User: The target is an NlpC/P60 domain-containing protein from Haematobacter, or possibly one domain of it. Its sequence is: MSAWWADYIGVEYGEEPGKFTCWSLVRQVYADQLGIDLPVYGEIEASDLLRVARAMDAGQASDGWIEVMEPREYDVILMRAPRGNGRVVHVGVVAGGGCLHVEQSTATCLVPLQHFSVAGRIKGFRRKSDEQTGNG

The starting design is an 89-residue minibinder: GEIVTIEAPIGEDKPVRKTLEIDGKKVTIEVILTEEDGYLYVSIKLFENDDDTPVIFSYMFIPPETKSLQWTLNYNGEKITLKIKVLRN

The two are predicted to dock like this:
């Protein structure tokens, strides 16, 4: 029996069809596995990261993301970039107890959440609510 | 882009290293495979010249029965494709 996340491993970083950016990987997982179409938050890679971080940090945004303390399958992982000034956030998705993500220098991979390459970068976890609610 | 075939045994003490020349630089790719808790862990590092600190480090776990893995690194705009074969007894 194959794990659902195995088919994503090795997919290259990129904006071209058949490749992933960090957010488009999350979008593809949600579409494939949950039947949920997550929004595109920007037209370019950098603006996607910024808009994703802002939407999820809003807490009560109409997009339905809630902060959770204990990660579960499919939760979005908010992270700092591995390099840079620390203002650019990176994202992944919880899969098999690890972080499924893709970065510009490497292909899509699944890393244990406690591994040093991701653990110190994790800013938190966000879970998509099943209910659509107004600001409340 | 470069294509590199790596046949790697399982063992933390059994690194496999391949050296290339890219844009006048010595590039060393190190692959280490380990098995723990029913998963296969893959460590991939890329070093420039004789530096001890990798400029690319990928670490992941994959299904335990994996026989091969194709992995792409983007080094300074150059695509390096690794074809990793898992050697088992």
């Amino acid at each position: 029996m194959s794990a659902w996340w195995a088919d994503y491993i090795g997919v290259e970083y990129g904006e071209e069809p058949g490749k992933f950016t960090c957010w488009s990987l999350v979008r593809q997982v949600y579409a494939d596995q949950l039947g949920i179409d997550l929004p595109v938050y920007g037209e370019i890679e950098a603006s996607d990261l910024l808009r994703v971080a802002r939407a999820m940090d809003a807490g009560q945004a109409s997009d339905g993301w809630i902060e959770v303390m204990e990660p579960r399958e499919y939760d979005v992982i908010l992270m700092r970039a591995p390099r840079g000034n620390g203002r650019v956030v990176h994202v992944g998705v919880v899969a098999g107890g690890g972080c499924l993500h893709v970065e510009q220098s490497t292909a899509t991979c699944l890393v244990p959440l406690q591994h040093f390459s991701v653990a110190g970068r994790i800013k938190g976890f966000r879970r998509k609510s099943d209910e659509q609610t107004g600001n409340g | 882009g470069e294509i590199v075939t790596i046949e790697a045994p399982i063992g933390e003490d059994k690194p496999v290293r391949k050296t290339l020349e890219i844009d006048g630089k010595k590039v060393t790719i190190e692959v280490i495979l380990t098995e723990e808790d029913g998963y296969l862990y893959v460590s991939i590092k890329l070093f420039e010249n004789d530096d001890d600190t990798p400029v690319i480090f990928s670490y992941m776990f994959i299904p335990p029965e994996t026989k091969s893995l194709q992995w792409t690194l983007n080094y300074n705009g150059e695509k390096i494709t690794l074809k990793i074969k898992v050697l088992r007894n």

Where does it sit?

Advisor: The site is mostly loop and strand. It includes the target's stretch from S105 to P112, with H115 and F116 nearby, and W5, I9 and E12 near the N-terminus. The binder meets it mainly through strands 5 and 6. All structures and binding effects here are predictions, not measurements, and may be mistaken.

User: What happens with F57→E in the binder?

Advisor: It is expected to hurt. F57, on strand 5, rests against the target's H115 and F116. Glutamate puts a negative charge where an aromatic ring meets other rings, and the variant has no reliable predicted placement.

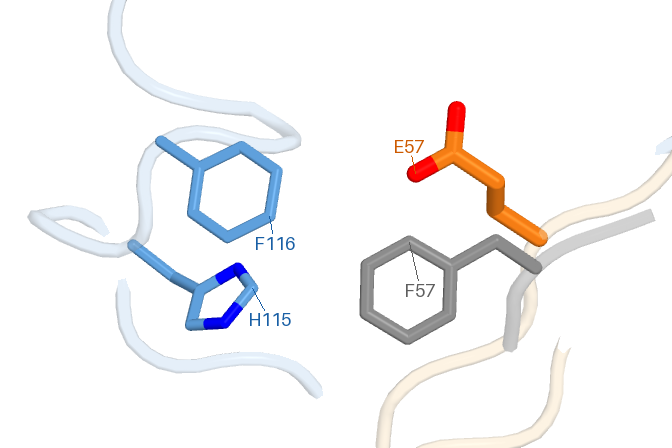
F57→E beside target H115 and F116, with the old side chain gray, the new one orange and target residues blue. Here and below, any dashes link polar atoms that lie close in one sampled model; only those that persist from model to model count as bonds in the text.

User: And the opposite charge, F57→R?

Advisor: That is also expected to hurt. Arginine can stack on aromatic rings, yet no dependable fit against the target's H115 and F116 emerges. Since both charges do worse, this patch probably prefers a neutral ring.

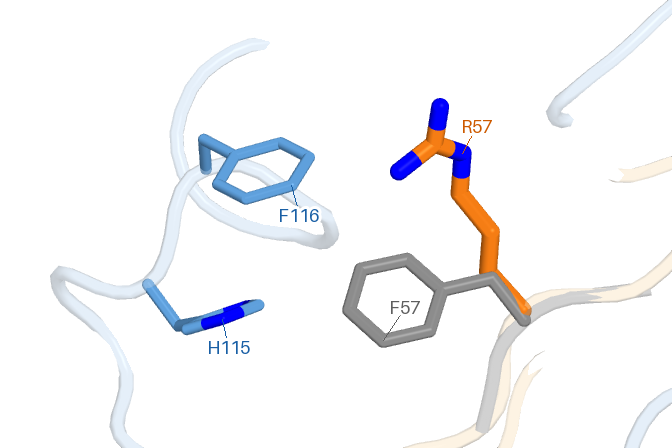
F57→R, laid onto the earlier design's pose, with target H115 and F116.

User: What about W71→V?

Advisor: This substitution is expected to hurt. On strand 6, W71 touches the target's G10, A107, T108 and C109 and hydrogen-bonds to T106. Valine has neither a ring nor a side-chain hydrogen-bond donor, which may be why the binder's position becomes uncertain.

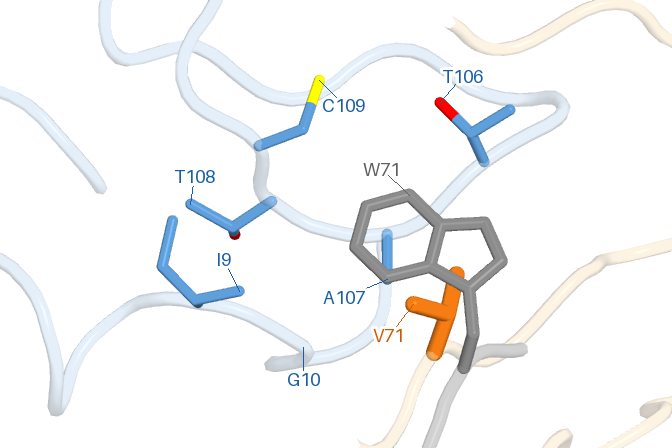
W71→V with target I9, G10 and T106 through C109.

User: How does F61→H fare?

Advisor: Histidine here is expected to hurt. F61, on strand 5, nestles among the target's W5, G98, L110, V111 and P112, while its backbone hydrogen-bonds to that of L110. The variant yields no trustworthy complex. A smaller, more polar ring plausibly suits these greasy surroundings less well.

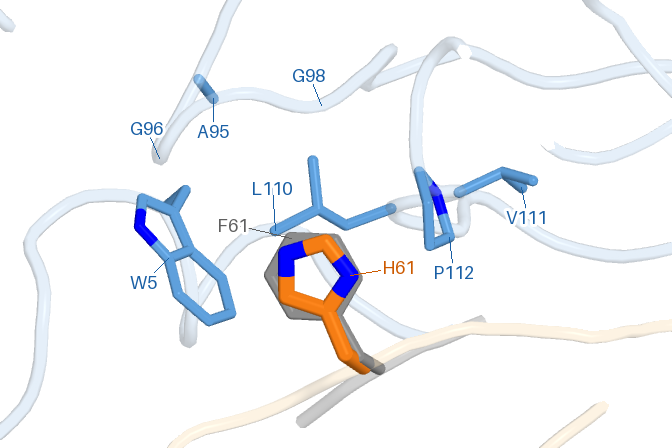
F61→H with target W5, G98, L110, V111 and P112.

User: And Y59→H?

Advisor: It too is expected to hurt. Y59, on the same strand, lies against the target's P112 and H115. Tyrosine offers proline a broad aromatic face that histidine may not match, though the variant's placement is too doubtful to confirm this.

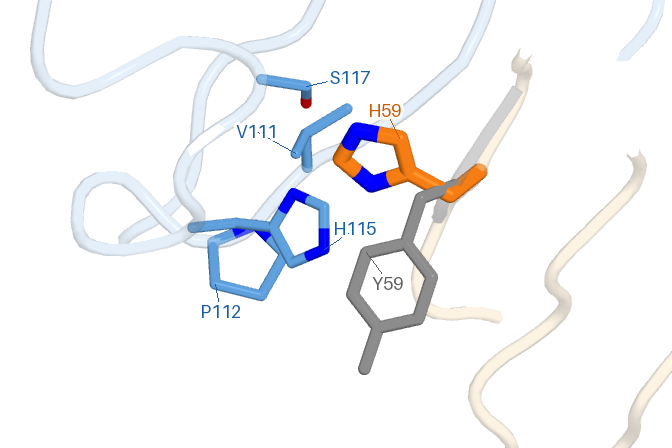
Y59→H, laid onto the earlier design's pose, with target V111, P112, H115 and S117.

User: What does S58→A do?

Advisor: It is expected to help greatly. S58, on strand 5, hydrogen-bonds to the target's T106, and alanine trades that bond for simple packing against the same residue. Threonine has a methyl group as well as a hydroxyl, so it can accommodate either partner. Perhaps serine's bond does not repay the cost of stripping water from its hydroxyl. This becomes the best design so far, and A58 is carried forward.

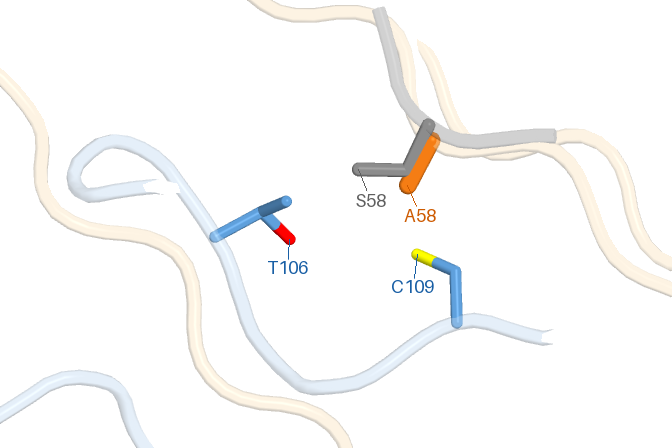
S58→A with target T106 and C109.

User: With A58 in place, what does F57→E do?

Advisor: It is expected to hurt badly compared with the best design so far. The ring facing the target's H115 and F116 is gone again, and so is any clear docking arrangement. Alanine next door apparently does not make that ring dispensable.

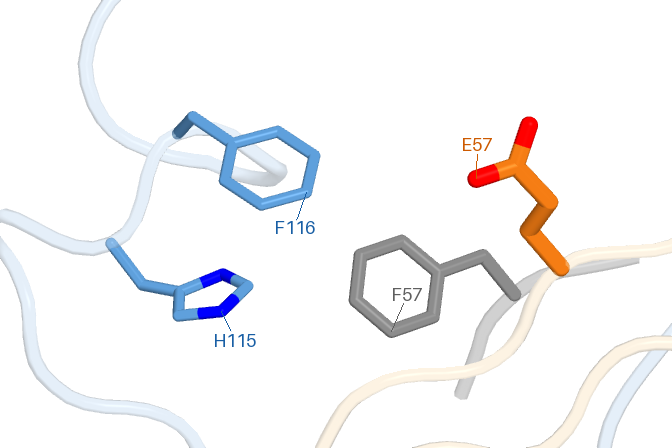
F57→E with target H115 and F116.

User: How about I62→T?

Advisor: This variant is expected to hurt a great deal. I62, at the end of strand 5, makes a hydrophobic contact with the target's I9. Threonine keeps the branched shape but is shorter and polar, so it probably covers I9 poorly. Where this variant sits is unresolved.

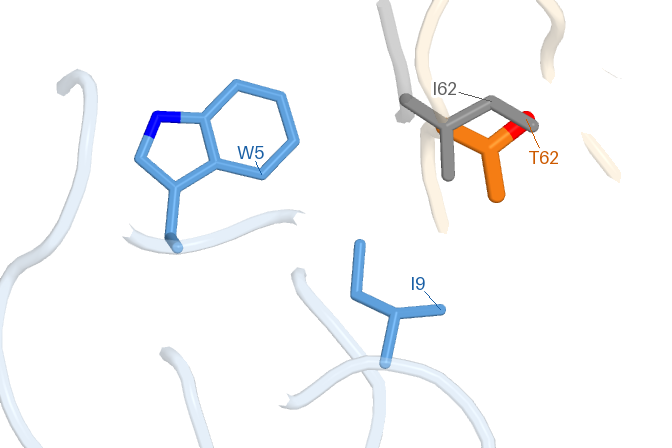
I62→T with target W5 and I9.

User: What is the outcome of F61→W?

Advisor: Tryptophan is expected to hurt severely. It remains aromatic, but its double ring may be too bulky for the space phenylalanine fills between the target's W5 and L110 through P112. Crowding is only an inference, since no convincing complex is predicted.

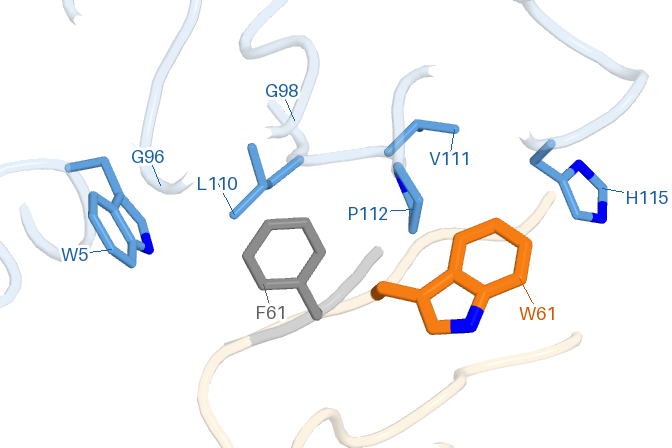
F61→W with target W5, G98, L110, V111, P112 and H115.

User: And F61→A?

Advisor: Alanine is likewise expected to hurt severely. A lone methyl group cannot span the distance from the target's W5 to P112 as the ring does. The backbone could in principle still bond to the target's L110, but the binder has no settled position, suggesting that the side chain's packing matters.

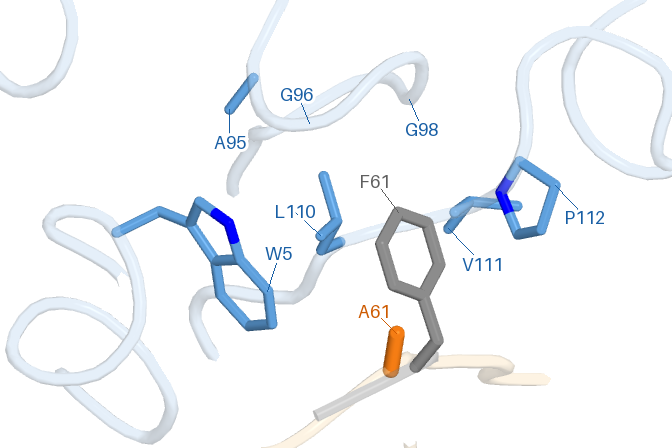
F61→A with target W5, G98, L110, V111 and P112.

User: What about T5→E?

Advisor: It is expected to make little difference. The binder's position 5 is on strand 1, where neither threonine nor glutamate keeps a consistent contact with the target, which likely explains the indifference. The best design so far retains T5.

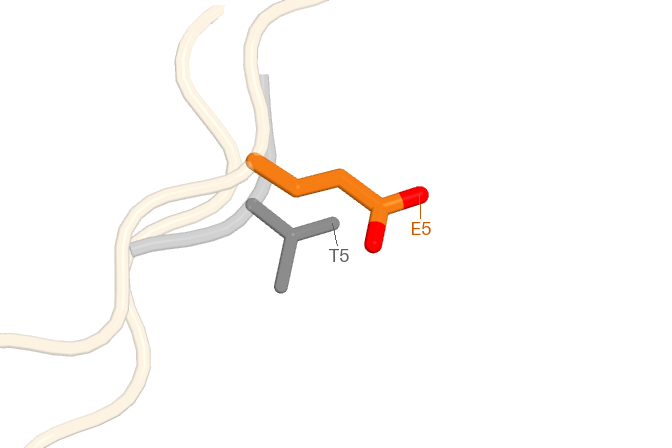
T5→E, with no target residue near enough to draw.

User: How does K79→Q turn out?

Advisor: This substitution is expected to hurt substantially. K79, on strand 7, forms a salt bridge with the target's E12, whereas glutamine only grazes the target's E12 and K19. Glutamine is polar but neutral, so the positive charge seems to be what counts.

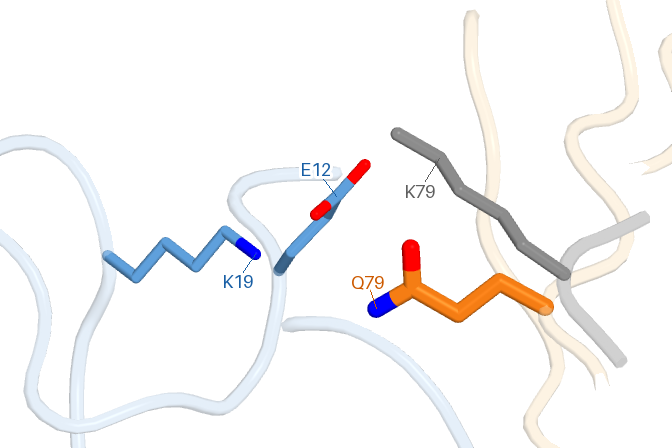
K79→Q with target E12 and K19.

User: What happens with F61→M?

Advisor: Methionine is expected to hurt, though less than tryptophan or alanine. It keeps the packing against the target's W5 and L110 and the backbone bond to L110, but loses G98, V111 and P112. Its neighbors suffer too: the binder's M60 loses touch with target L110, and its I62 with target I9. A flexible hydrophobic chain appears to be only a partial stand-in for a flat, rigid ring.

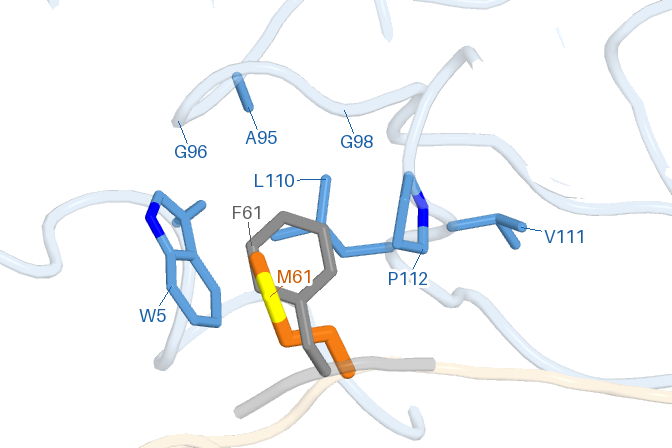
F61→M with target W5, G98, L110, V111 and P112.

User: And Y59→Q?

Advisor: Glutamine there is expected to hurt markedly. It removes the ring lying against the target's P112 and H115, and the binder can no longer be placed with confidence. Together with the histidine result, this suggests that hydrogen-bonding ability cannot replace tyrosine's broad surface.

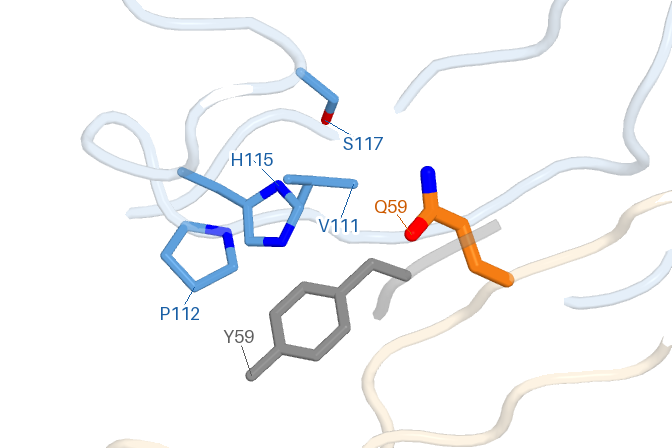
Y59→Q with target V111, P112, H115 and S117.

User: What does I62→Y do?

Advisor: It is expected to hurt heavily. A large ring with a hydroxyl replaces the compact side chain touching the target's I9, and the predicted arrangement becomes unreliable. With threonine also doing poorly, the position seems to need both moderate size and nonpolar character.

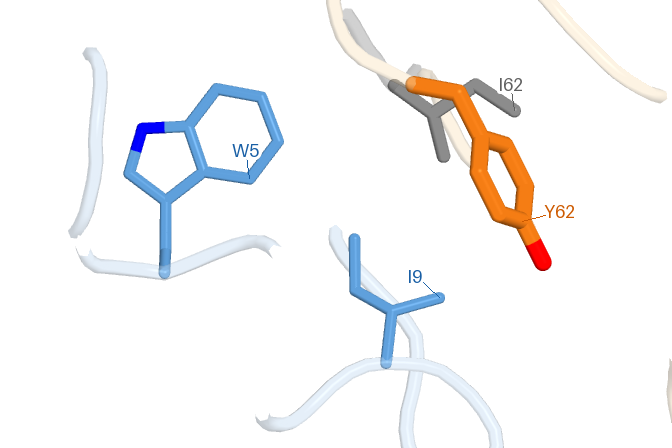
I62→Y with target W5 and I9.

User: How about W71→H?

Advisor: This one is expected to help greatly. Tryptophan touches the target's G10 and A107 through C109 and hydrogen-bonds to T106. Histidine instead rests against A107 and hydrogen-bonds to its backbone. The narrower contact does not by itself explain the gain. Possibly the smaller ring fits this loop more easily while making a well-placed hydrogen bond, which valine's side chain cannot do. H71 is kept alongside A58.

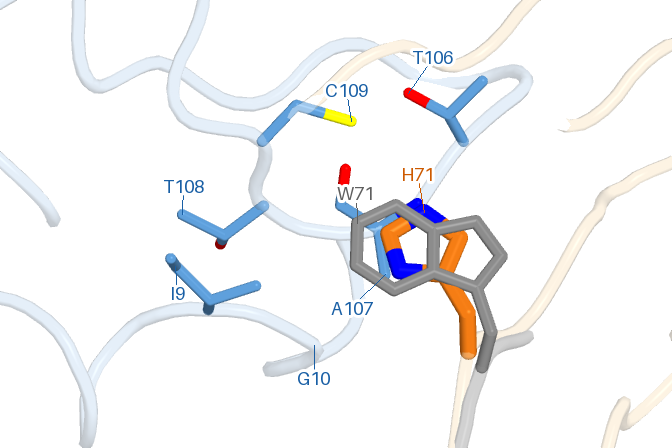
W71→H with target I9, G10 and T106 through C109.

User: Which design is best overall?

Advisor: The one carrying S58→A and W71→H. It is predicted to bind far better than the starting design, with a confidently modelled interface. Its sequence is: GEIVTIEAPIGEDKPVRKTLEIDGKKVTIEVILTEEDGYLYVSIKLFENDDDTPVIFAYMFIPPETKSLQHTLNYNGEKITLKIKVLRN

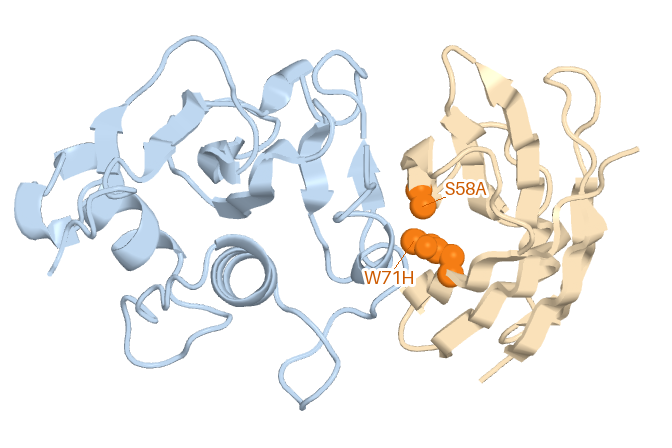
The whole final complex, with the target pale blue, the binder pale orange and the substituted side chains, A58 and H71, as orange spheres.

User: So what does this target want from a binder?

Advisor: The predictions favor a largely hydrophobic strand 5. That means phenylalanine at 61 among the target's W5, G98 and L110 through P112, aromatic rings at 57 and 59 against its P112, H115 and F116, and isoleucine at 62 against its I9. At 58, small nonpolar alanine is preferred to serine beside target T106.

On strands 6 and 7, they favor specific polar contacts: histidine at 71 bonding to the backbone of target A107, and a positive charge at 79 facing target E12. Backbone hydrogen bonds also join the binder's F61, T72 and N74 to the target's L110, A107 and S105, respectively, in both the starting and final models, although no variant isolates their contribution.

The predictions argue against a charge at 57, smaller polar residues at 59, valine at 71 and neutralizing 79. They also disfavor a polar or bulky side chain at 62, and replacing F61 with something larger, smaller, more polar or more flexible.